The target is a protein from Candidatus Wolfebacteria that contains an RNA polymerase alpha subunit C-terminal domain.

Target sequence: MNRKFINKKGRKMKNSSEQKRLTVIKFLLGFASSTELIDDRIKNIMERVLVEGETLVRIAKDLDLSAPYVGQLFRVGFSKIRHGLSFLGEKDMASAKENLSEFSTLSIRAQNCLKRSGIKNFDDLKKFSKPDLLGCSNFGKKSLVEIEEFLAKKGLPPLKD

The site is largely helical, with exposed hydrophobic side chains bordered by polar and charged ones. It is bound, in the model, by a three-helix minibinder of 63 residues.

Starting binder: SDDRNFRLLSRIAKSLAYMSDEKTREKIAKETIKLGKKVLSPENFKKLEPIVEKALAYAASQQ

Computed backbone of the complex, before any changes:
């Protein structure tokens, strides 16, 4: 199972941890192409560099392009994937926080404290104890009292001790 | 490197929240879980599953 590959061109067989990393990279490139973050040419270039270990010079020769231009395409692809994934993830979290209607009756200070602690809804909040929250940066006793009163008003269980 | 794989798969999973095409979203979610089970430690895989589920639930709520 682990050693079924012998490199046709004399390259060393990569270890299991490296094979897992390369498999994840290949999946990421397929995802980026399927979601149009990168086009097929950029996907091919990035796969040849990151998964197959080819040099930019060899790729440029094969594609009848300059090596600097292939390098530019690689860097553009890397930037588009990195930026696209960050934007999508950050947009999701920002939307969730903006739509925290469960916490909308709390003061802005309390809402911001929960936001800074990564608490987005009651399911997240239920996982925290009072000491856990007081140990968090910028989470004061006044905010804790407000949250406890909020839970009582909603008929929800109090925070764990 | 296990944590790096986890971070990459988690970013893909979170992006599912904004995908409008349900069939593509479900296919990528299944592939992400399958790959995560194969390449991640049990500890990190346990963290990945709820991230995928949450993203799918969010996307469905936007329909």
């Amino acid at each position: 199972m682990n050693r079924k590959f012998i490199n046709k061109k004399g390259r060393k067989m990569k270890n299991s941890s490296e094979q897992k990393r390369l498999t994840v990279i290949k999946f990421l490139l397929g995802f980026a192409s399927s979601t149009e973050l990168i086009d097929d040419r950029i996907k091919n270039i990035m796969e040849r560099v990151l998964v197959e270990g080819e040099t930019l010079v060899r790729i440029a020769k094969d594609l009848d392009l300059s090596a600097p231009y292939v390098g530019q395409l690689f860097r553009v692809g890397f930037s588009k994937i990195r930026h696209g994934l960050s934007f999508l993830g950050e947009k999701d979290m920002a939307s969730a926080k903006e739509n925290l209607s469960e916490f909308s009756t709390l003061s802005i200070r309390a809402q911001n404290c929960l936001k800074r602690s990564g608490i987005k809804n009651f399911d997240d909040l239920k996982k925290f104890s009072k000491p856990d929250l007081l140990g968090c940066s910028n989470f004061g006793k006044k905010s804790l009292v407000e949250i406890e009163e909020f839970l009582a008003k909603k008929g929800l269980p109090p925070l764990k001790d | 490197s296990d944590d790096r794989n986890f971070r990459l798969l988690s970013r893909i999973a979170k992006s599912l929240a904004y995908m409008s095409d349900e069939k593509t979203r479900e296919k990528i979610a299944k592939e992400t879980i399958k790959l995560g089970k194969k390449v991640l430690s049990p500890e990190n895989f346990k963290k990945l599953e709820p991230i995928v589920e949450k993203a799918l639930a969010y996307a469905a709520s936007q329909q």

At the outset, binder helices 1 and 2 cover target V24, F27, L28 and F31, and helix 1 also reaches target L85 and L88. All structures and binding effects here are computed estimates that await experimental confirmation. Each variant is compared with the baseline, the best design up to that point.

## I28Y

Binder I28, in helix 2, rests against target F31. Substituting tyrosine raises predicted affinity, and I28Y becomes the baseline. The binder repositions, with Y28 touching target F27, F31 and S34 and hydrogen-bonding to S34. Tyrosine probably suits this spot because its ring can lie among the phenylalanines while its hydroxyl reaches a polar neighbor.

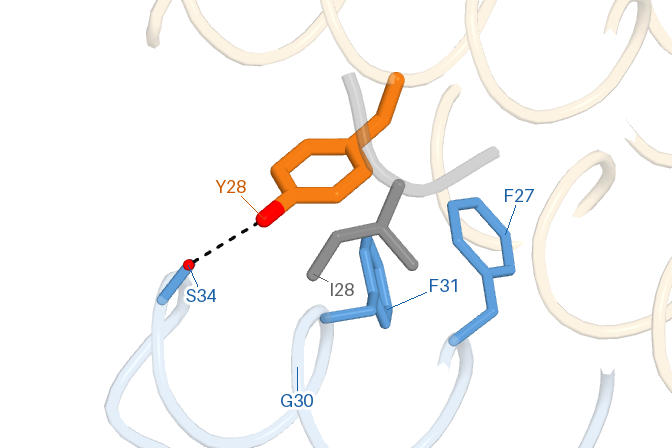
I28Y beside target F27, G30, F31 and S34, with the old side chain gray, the new one orange and target residues blue. Dashes in these pictures mark polar contacts in a single prediction; some don't hold up in repeat predictions, and the text doesn't count them.

## K14R

Binder K14, in helix 1, has no persistent target contact. The K14R variant is predicted to bind no differently, so the baseline stands. The binder moves, but arginine only grazes target L88, apparently adding little while preserving the charge.

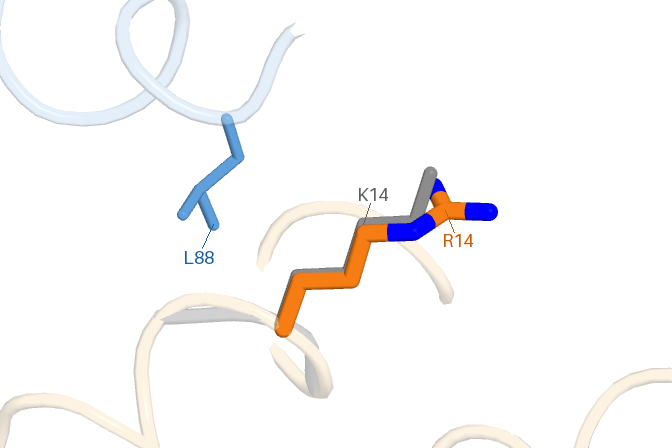
K14R near target L88, with the old binder overlaid on the new pose.

## S61A

Binder S61, late in helix 3, makes no lasting contact with the target. The computed effect of S61A is null, and serine stays. Although the pose changes, alanine also remains unengaged, suggesting that the hydroxyl contributes little.

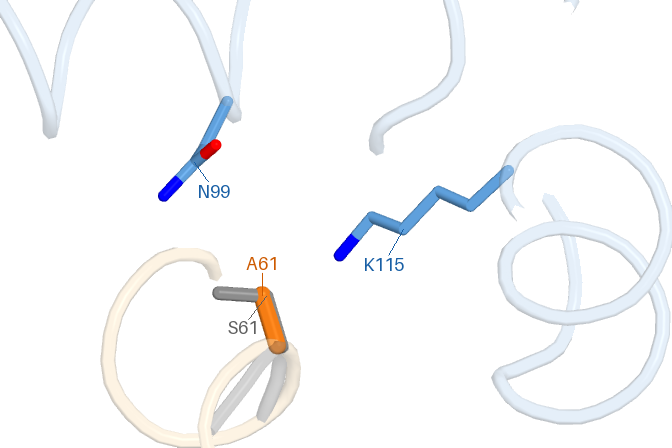
S61A with target N99 and K115, the old binder superimposed on the new pose.

## L35M

Binder L35, in helix 2, lies against target V24 and F27. Against the baseline, L35M is predicted to be equivalent and is not adopted. In an altered pose, methionine touches target T23 and F27, while binder L9 loses target V24. Either hydrophobic side chain seems adequate beside F27.

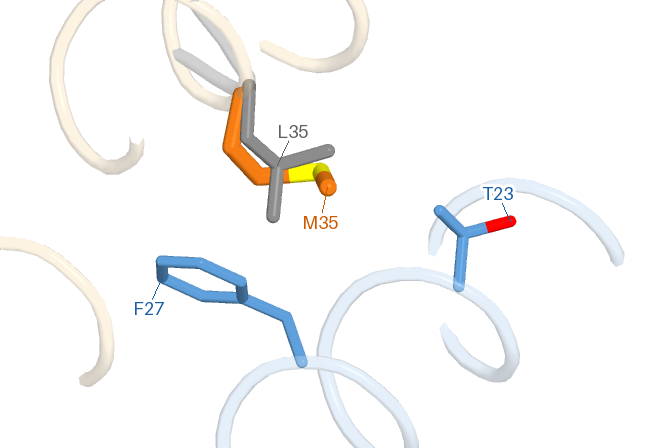
L35M beside target T23 and F27, with the old binder overlaid on the new pose.

## Y28L

Binder Y28 contacts target F27 and F31 and hydrogen-bonds to S34. Substituting leucine sharply lowers predicted affinity, so tyrosine stays. L28 on the binder reaches only target F31, and binder K14 meets target M93 as the complex rearranges. Like the original isoleucine, leucine probably lacks the reach and polar tip to span this patch.

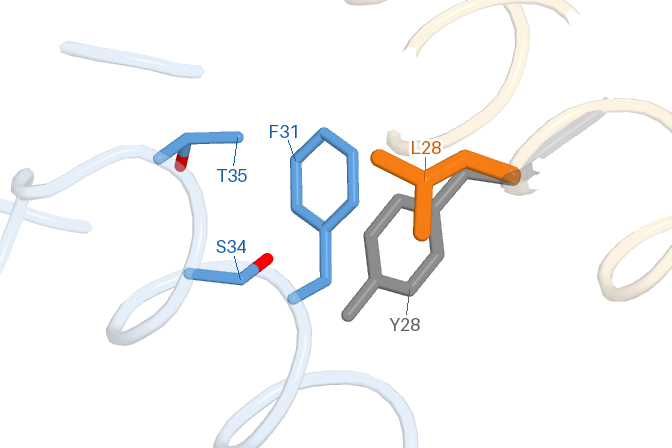
Y28L with target F31, S34 and T35, the old binder superimposed on the new pose.

## T32I

Binder T32, in helix 2, sits against target F27. With T32I, the interface is expected to bind no differently, and threonine is retained. Isoleucine still touches F27. As the binder resettles, its Y58 gains target A96, while its R11 and Y28 lose packing with target L85 and S34, respectively. The extra hydrophobicity appears to bring no net benefit.

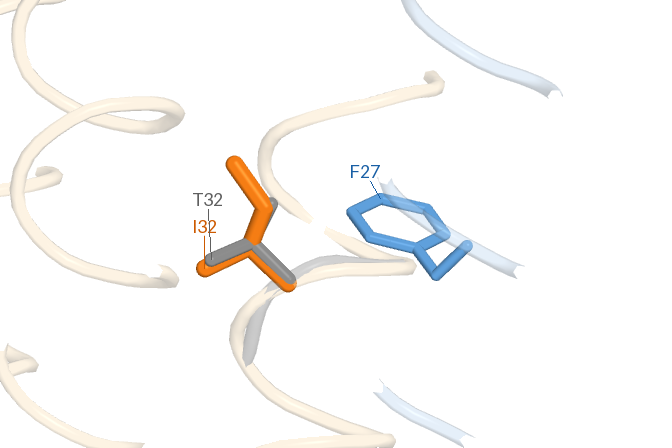
T32I against target F27, with the old binder overlaid on the new pose.

## Y28M

In the baseline, binder Y28 bridges target F27, F31 and S34. The modelled effect of Y28M is strongly unfavorable, and tyrosine remains. Methionine keeps both phenylalanines but loses S34, and the displaced binder brings its K14 and A17 against target G89 and M93. Touching both rings is evidently insufficient. Tyrosine's advantage may lie in its rigid aromatic ring, its hydrogen bond or both; these variants do not separate them.

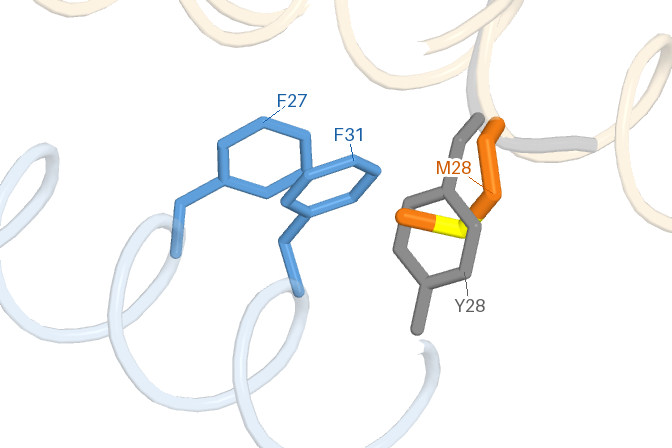
Y28M beside target F27 and F31, the old binder superimposed on the new pose.

## L8T

Binder L8, in helix 1, contacts target V24. L8T is predicted to bind better than the baseline and is carried forward alongside I28Y. Threonine hydrogen-bonds to target R21 and touches target V24 and L28. In the adjusted pose, binder R4 and N5 also meet R21, N5 through a hydrogen bond. A smaller side chain with both a methyl and a hydroxyl probably fits this boundary between hydrophobic and charged surface.

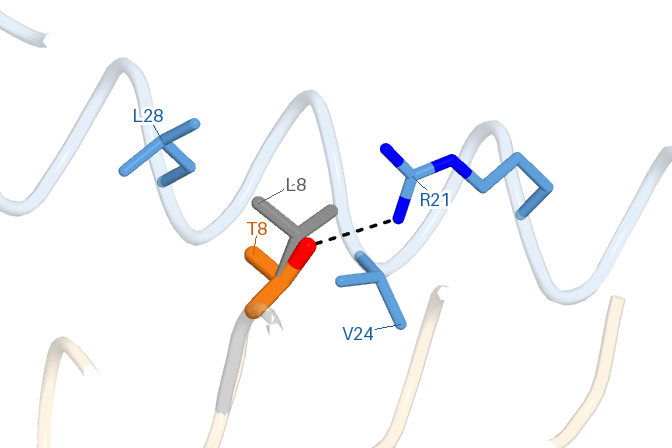
L8T with target R21, V24 and L28, the old binder overlaid on the new pose.

## K14F

In the new baseline, binder K14 leans on target M93. Substituting phenylalanine leaves predicted affinity unchanged, so lysine stays. The ring touches target M93 and A96. Together with K14R, this suggests a tolerant position where added hydrophobic contact counts for little.

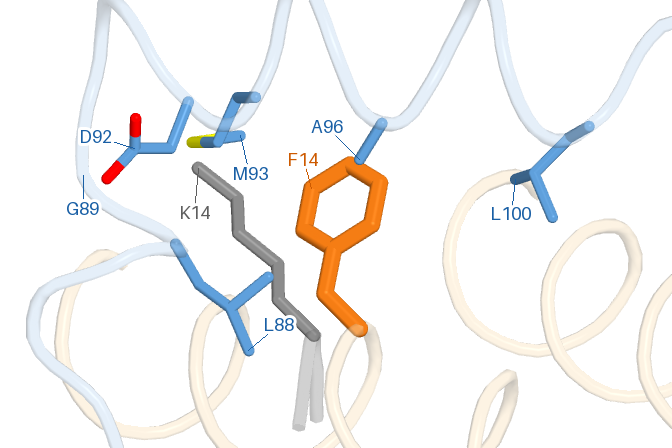
K14F with target L88, G89, D92, M93, A96 and L100.

## Q62S

Binder Q62, near the end of helix 3, just brushes target S104. The Q62S variant is computed to bind no differently and is set aside. Serine makes no sustained contact, so the glutamine's glancing one is probably dispensable.

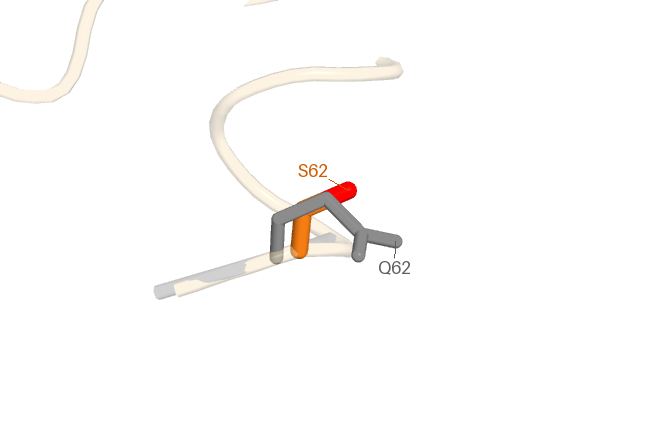
Q62S with the old binder overlaid on the new pose and no target residue near enough to draw.

## V39R

Binder V39, in helix 2, rests against target K20. The predicted effect of V39R is unfavorable, and valine is kept. Arginine touches both target K20 and T23, so the loss is not explained by missing contacts. A positive charge beside the lysine, or the cost of ordering a long side chain, may be responsible.

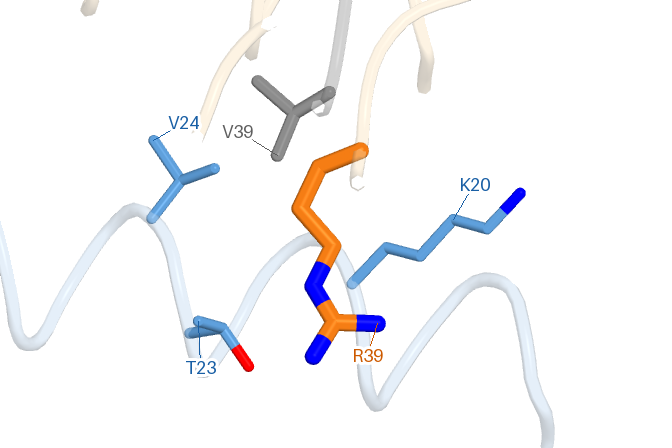
V39R with target K20, T23 and V24.

## S15G

Binder S15, in helix 1, contacts target L88. S15G is expected to bind worse than the baseline and is dropped. Glycine holds no target contact, the binder shifts, and its L16 parts from target F31. Removing the side chain probably costs packing, and glycine's flexibility may also loosen the helix.

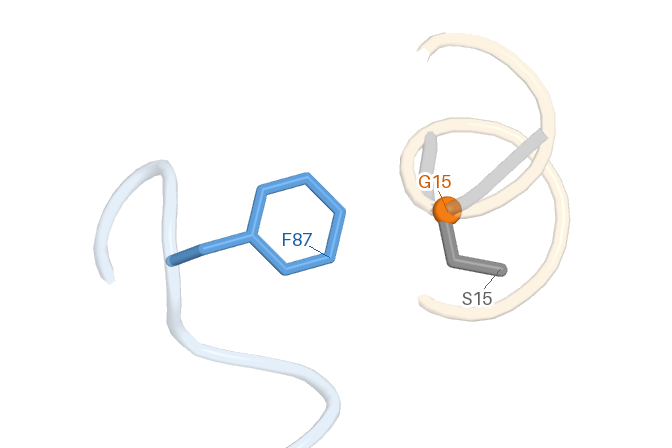
S15G near target F87, the old binder superimposed on the new pose.

## S61Y

Binder S61 still has no stable partner on the target. Substituting tyrosine leaves computed affinity where it was, and the baseline holds. Even this large ring finds no lasting contact, which, with S61A, suggests that the position lies outside the working interface.

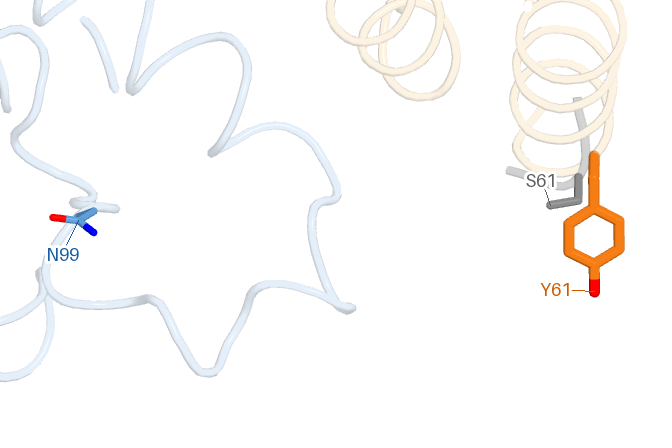
S61Y with target N99.

## R4W

Binder R4, in helix 1, touches target R21, placing two positive charges close together. The R4W variant is predicted to bind no differently, so arginine stays. Tryptophan contacts target R21, V24 and I25, and binder Y18 gains target K91. However, binder N5 loses contact with R21, and both N5 and T8 lose their hydrogen bonds to it. Better packing and relief of repulsion may be offset by those losses.

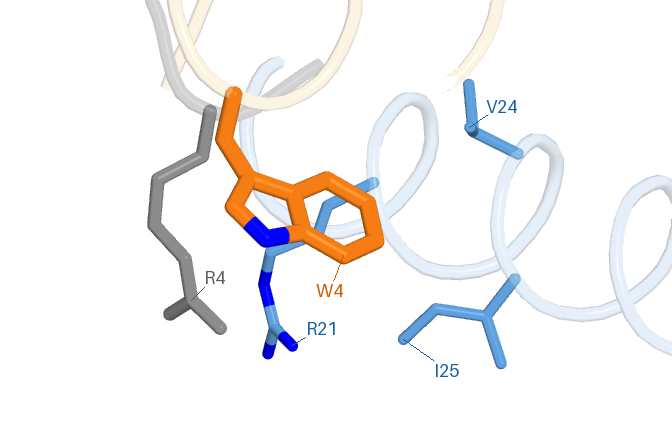
R4W with target R21, V24 and I25.

## L16I

Binder L16, in helix 1, lies against target F31. The modelled effect of L16I is null, and leucine is retained. Isoleucine keeps F31. In a changed pose, binder R11 hydrogen-bonds to the backbone of target R82, and binder K14 gains packing and a backbone-to-backbone hydrogen bond with target L88. These additions bring no predicted gain, and either isomer seems to cover F31 adequately.

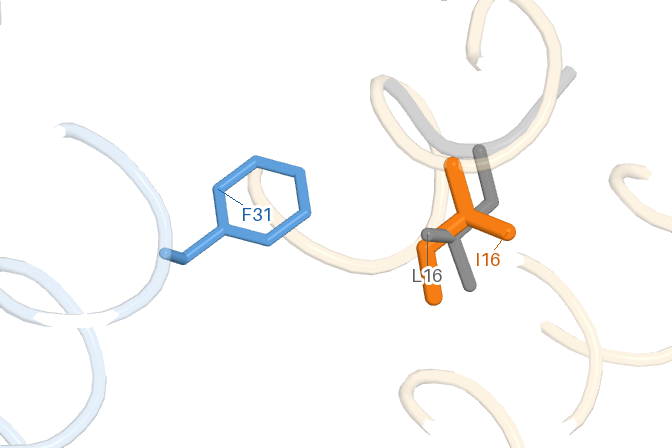
L16I against target F31, with the old binder overlaid on the new pose.

## I12V

Binder I12, in helix 1, nestles among target F27, L28 and F31. I12V is predicted to match the baseline and is not adopted. Valine keeps both phenylalanines but misses L28. Binder T32 also loses target F27, while binder S1 gains a hydrogen bond to target S17. A branched hydrophobe that still meets both rings appears sufficient.

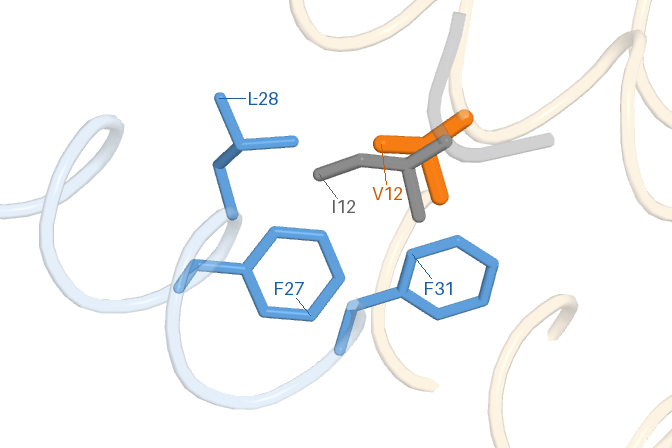
I12V with target F27, L28 and F31.

## S15V

Binder S15 lies against target L88 in the baseline. Substituting valine leaves predicted affinity unchanged, so serine stays. Valine touches target F31 as well as L88, and binder M19 gains target T35. Set beside S15G, this suggests that having a side chain here matters more than its polarity.

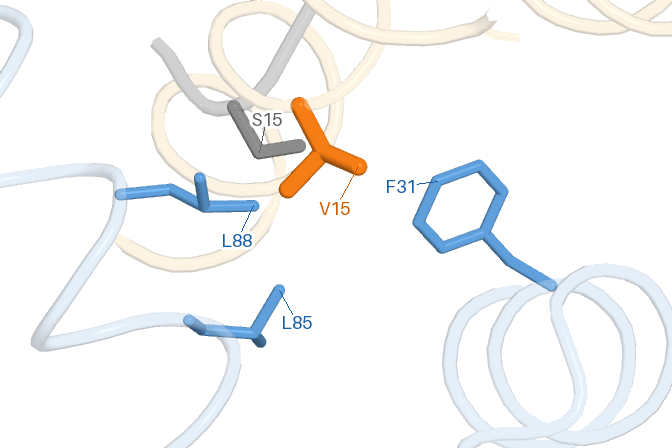
S15V with target F31, L85 and L88.

## K54E

Binder K54, in helix 3, has no consistent target contact. With K54E, the interface is expected to bind no differently, and lysine remains. Glutamate only skims target M93, so the reversed charge probably has no close partner to act on.

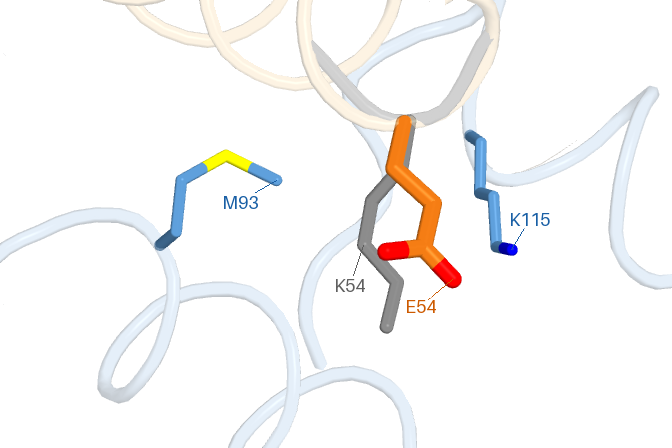
K54E with target M93 and K115, the old binder superimposed on the new pose.

## Y18F

Binder Y18, in helix 1, contacts target L88 and D92. The computed effect of Y18F is null, and tyrosine is kept. Phenylalanine makes no persistent target contact, which suggests that the tyrosine's interactions here contribute little.

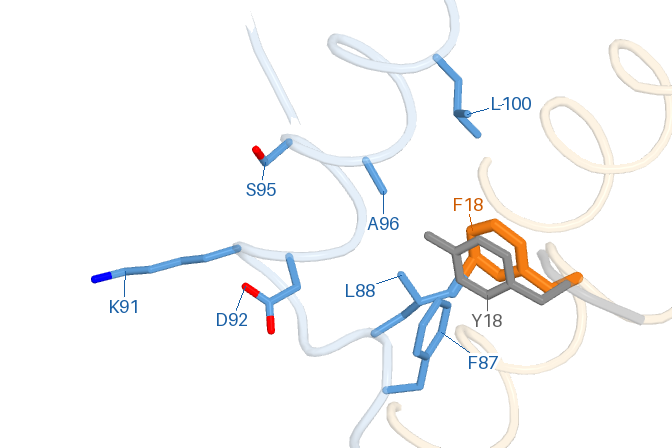
Y18F with target F87, L88, K91, D92, S95, A96 and L100.

## The resulting design

The best design overall is L8T/I28Y. It is predicted to bind far better than the starting binder, and its interface is modelled with confidence.

Final binder: SDDRNFRTLSRIAKSLAYMSDEKTREKYAKETIKLGKKVLSPENFKKLEPIVEKALAYAASQQ

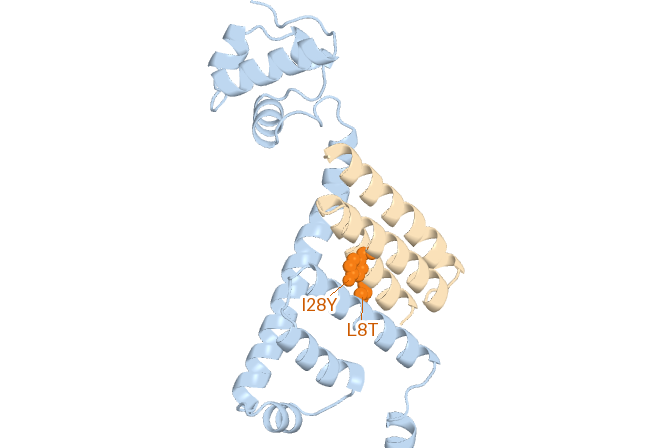
The final complex, with the target pale blue, the binder pale orange and the substituted side chains as orange spheres.

## What the target asks of a binder

The predictions favor hydrophobic cover over target V24, F27, L28 and F31, supplied chiefly by binder L9, I12, L16, Y28 and L35. Conservative substitutions are tolerated at binder positions 12, 16 and 35, and position 32 accepts threonine or isoleucine beside target F27.

The preferences are more specific where this patch meets polar surface. Binder position 28 favors tyrosine, which spans both target phenylalanines and hydrogen-bonds to target S34. Position 8 favors threonine over leucine, joining binder N5 in hydrogen bonding to target R21. Position 15 is served by a small side chain, serine or valine, against target L88, and position 39 by compact, uncharged valine beside target K20.

The predictions argue against isoleucine, leucine or methionine at binder position 28, glycine at 15 and arginine at 39. The substitutions tried at 4, 14 and 18 and in helix 3 make little difference, and extra contacts alone are a poor guide to predicted affinity.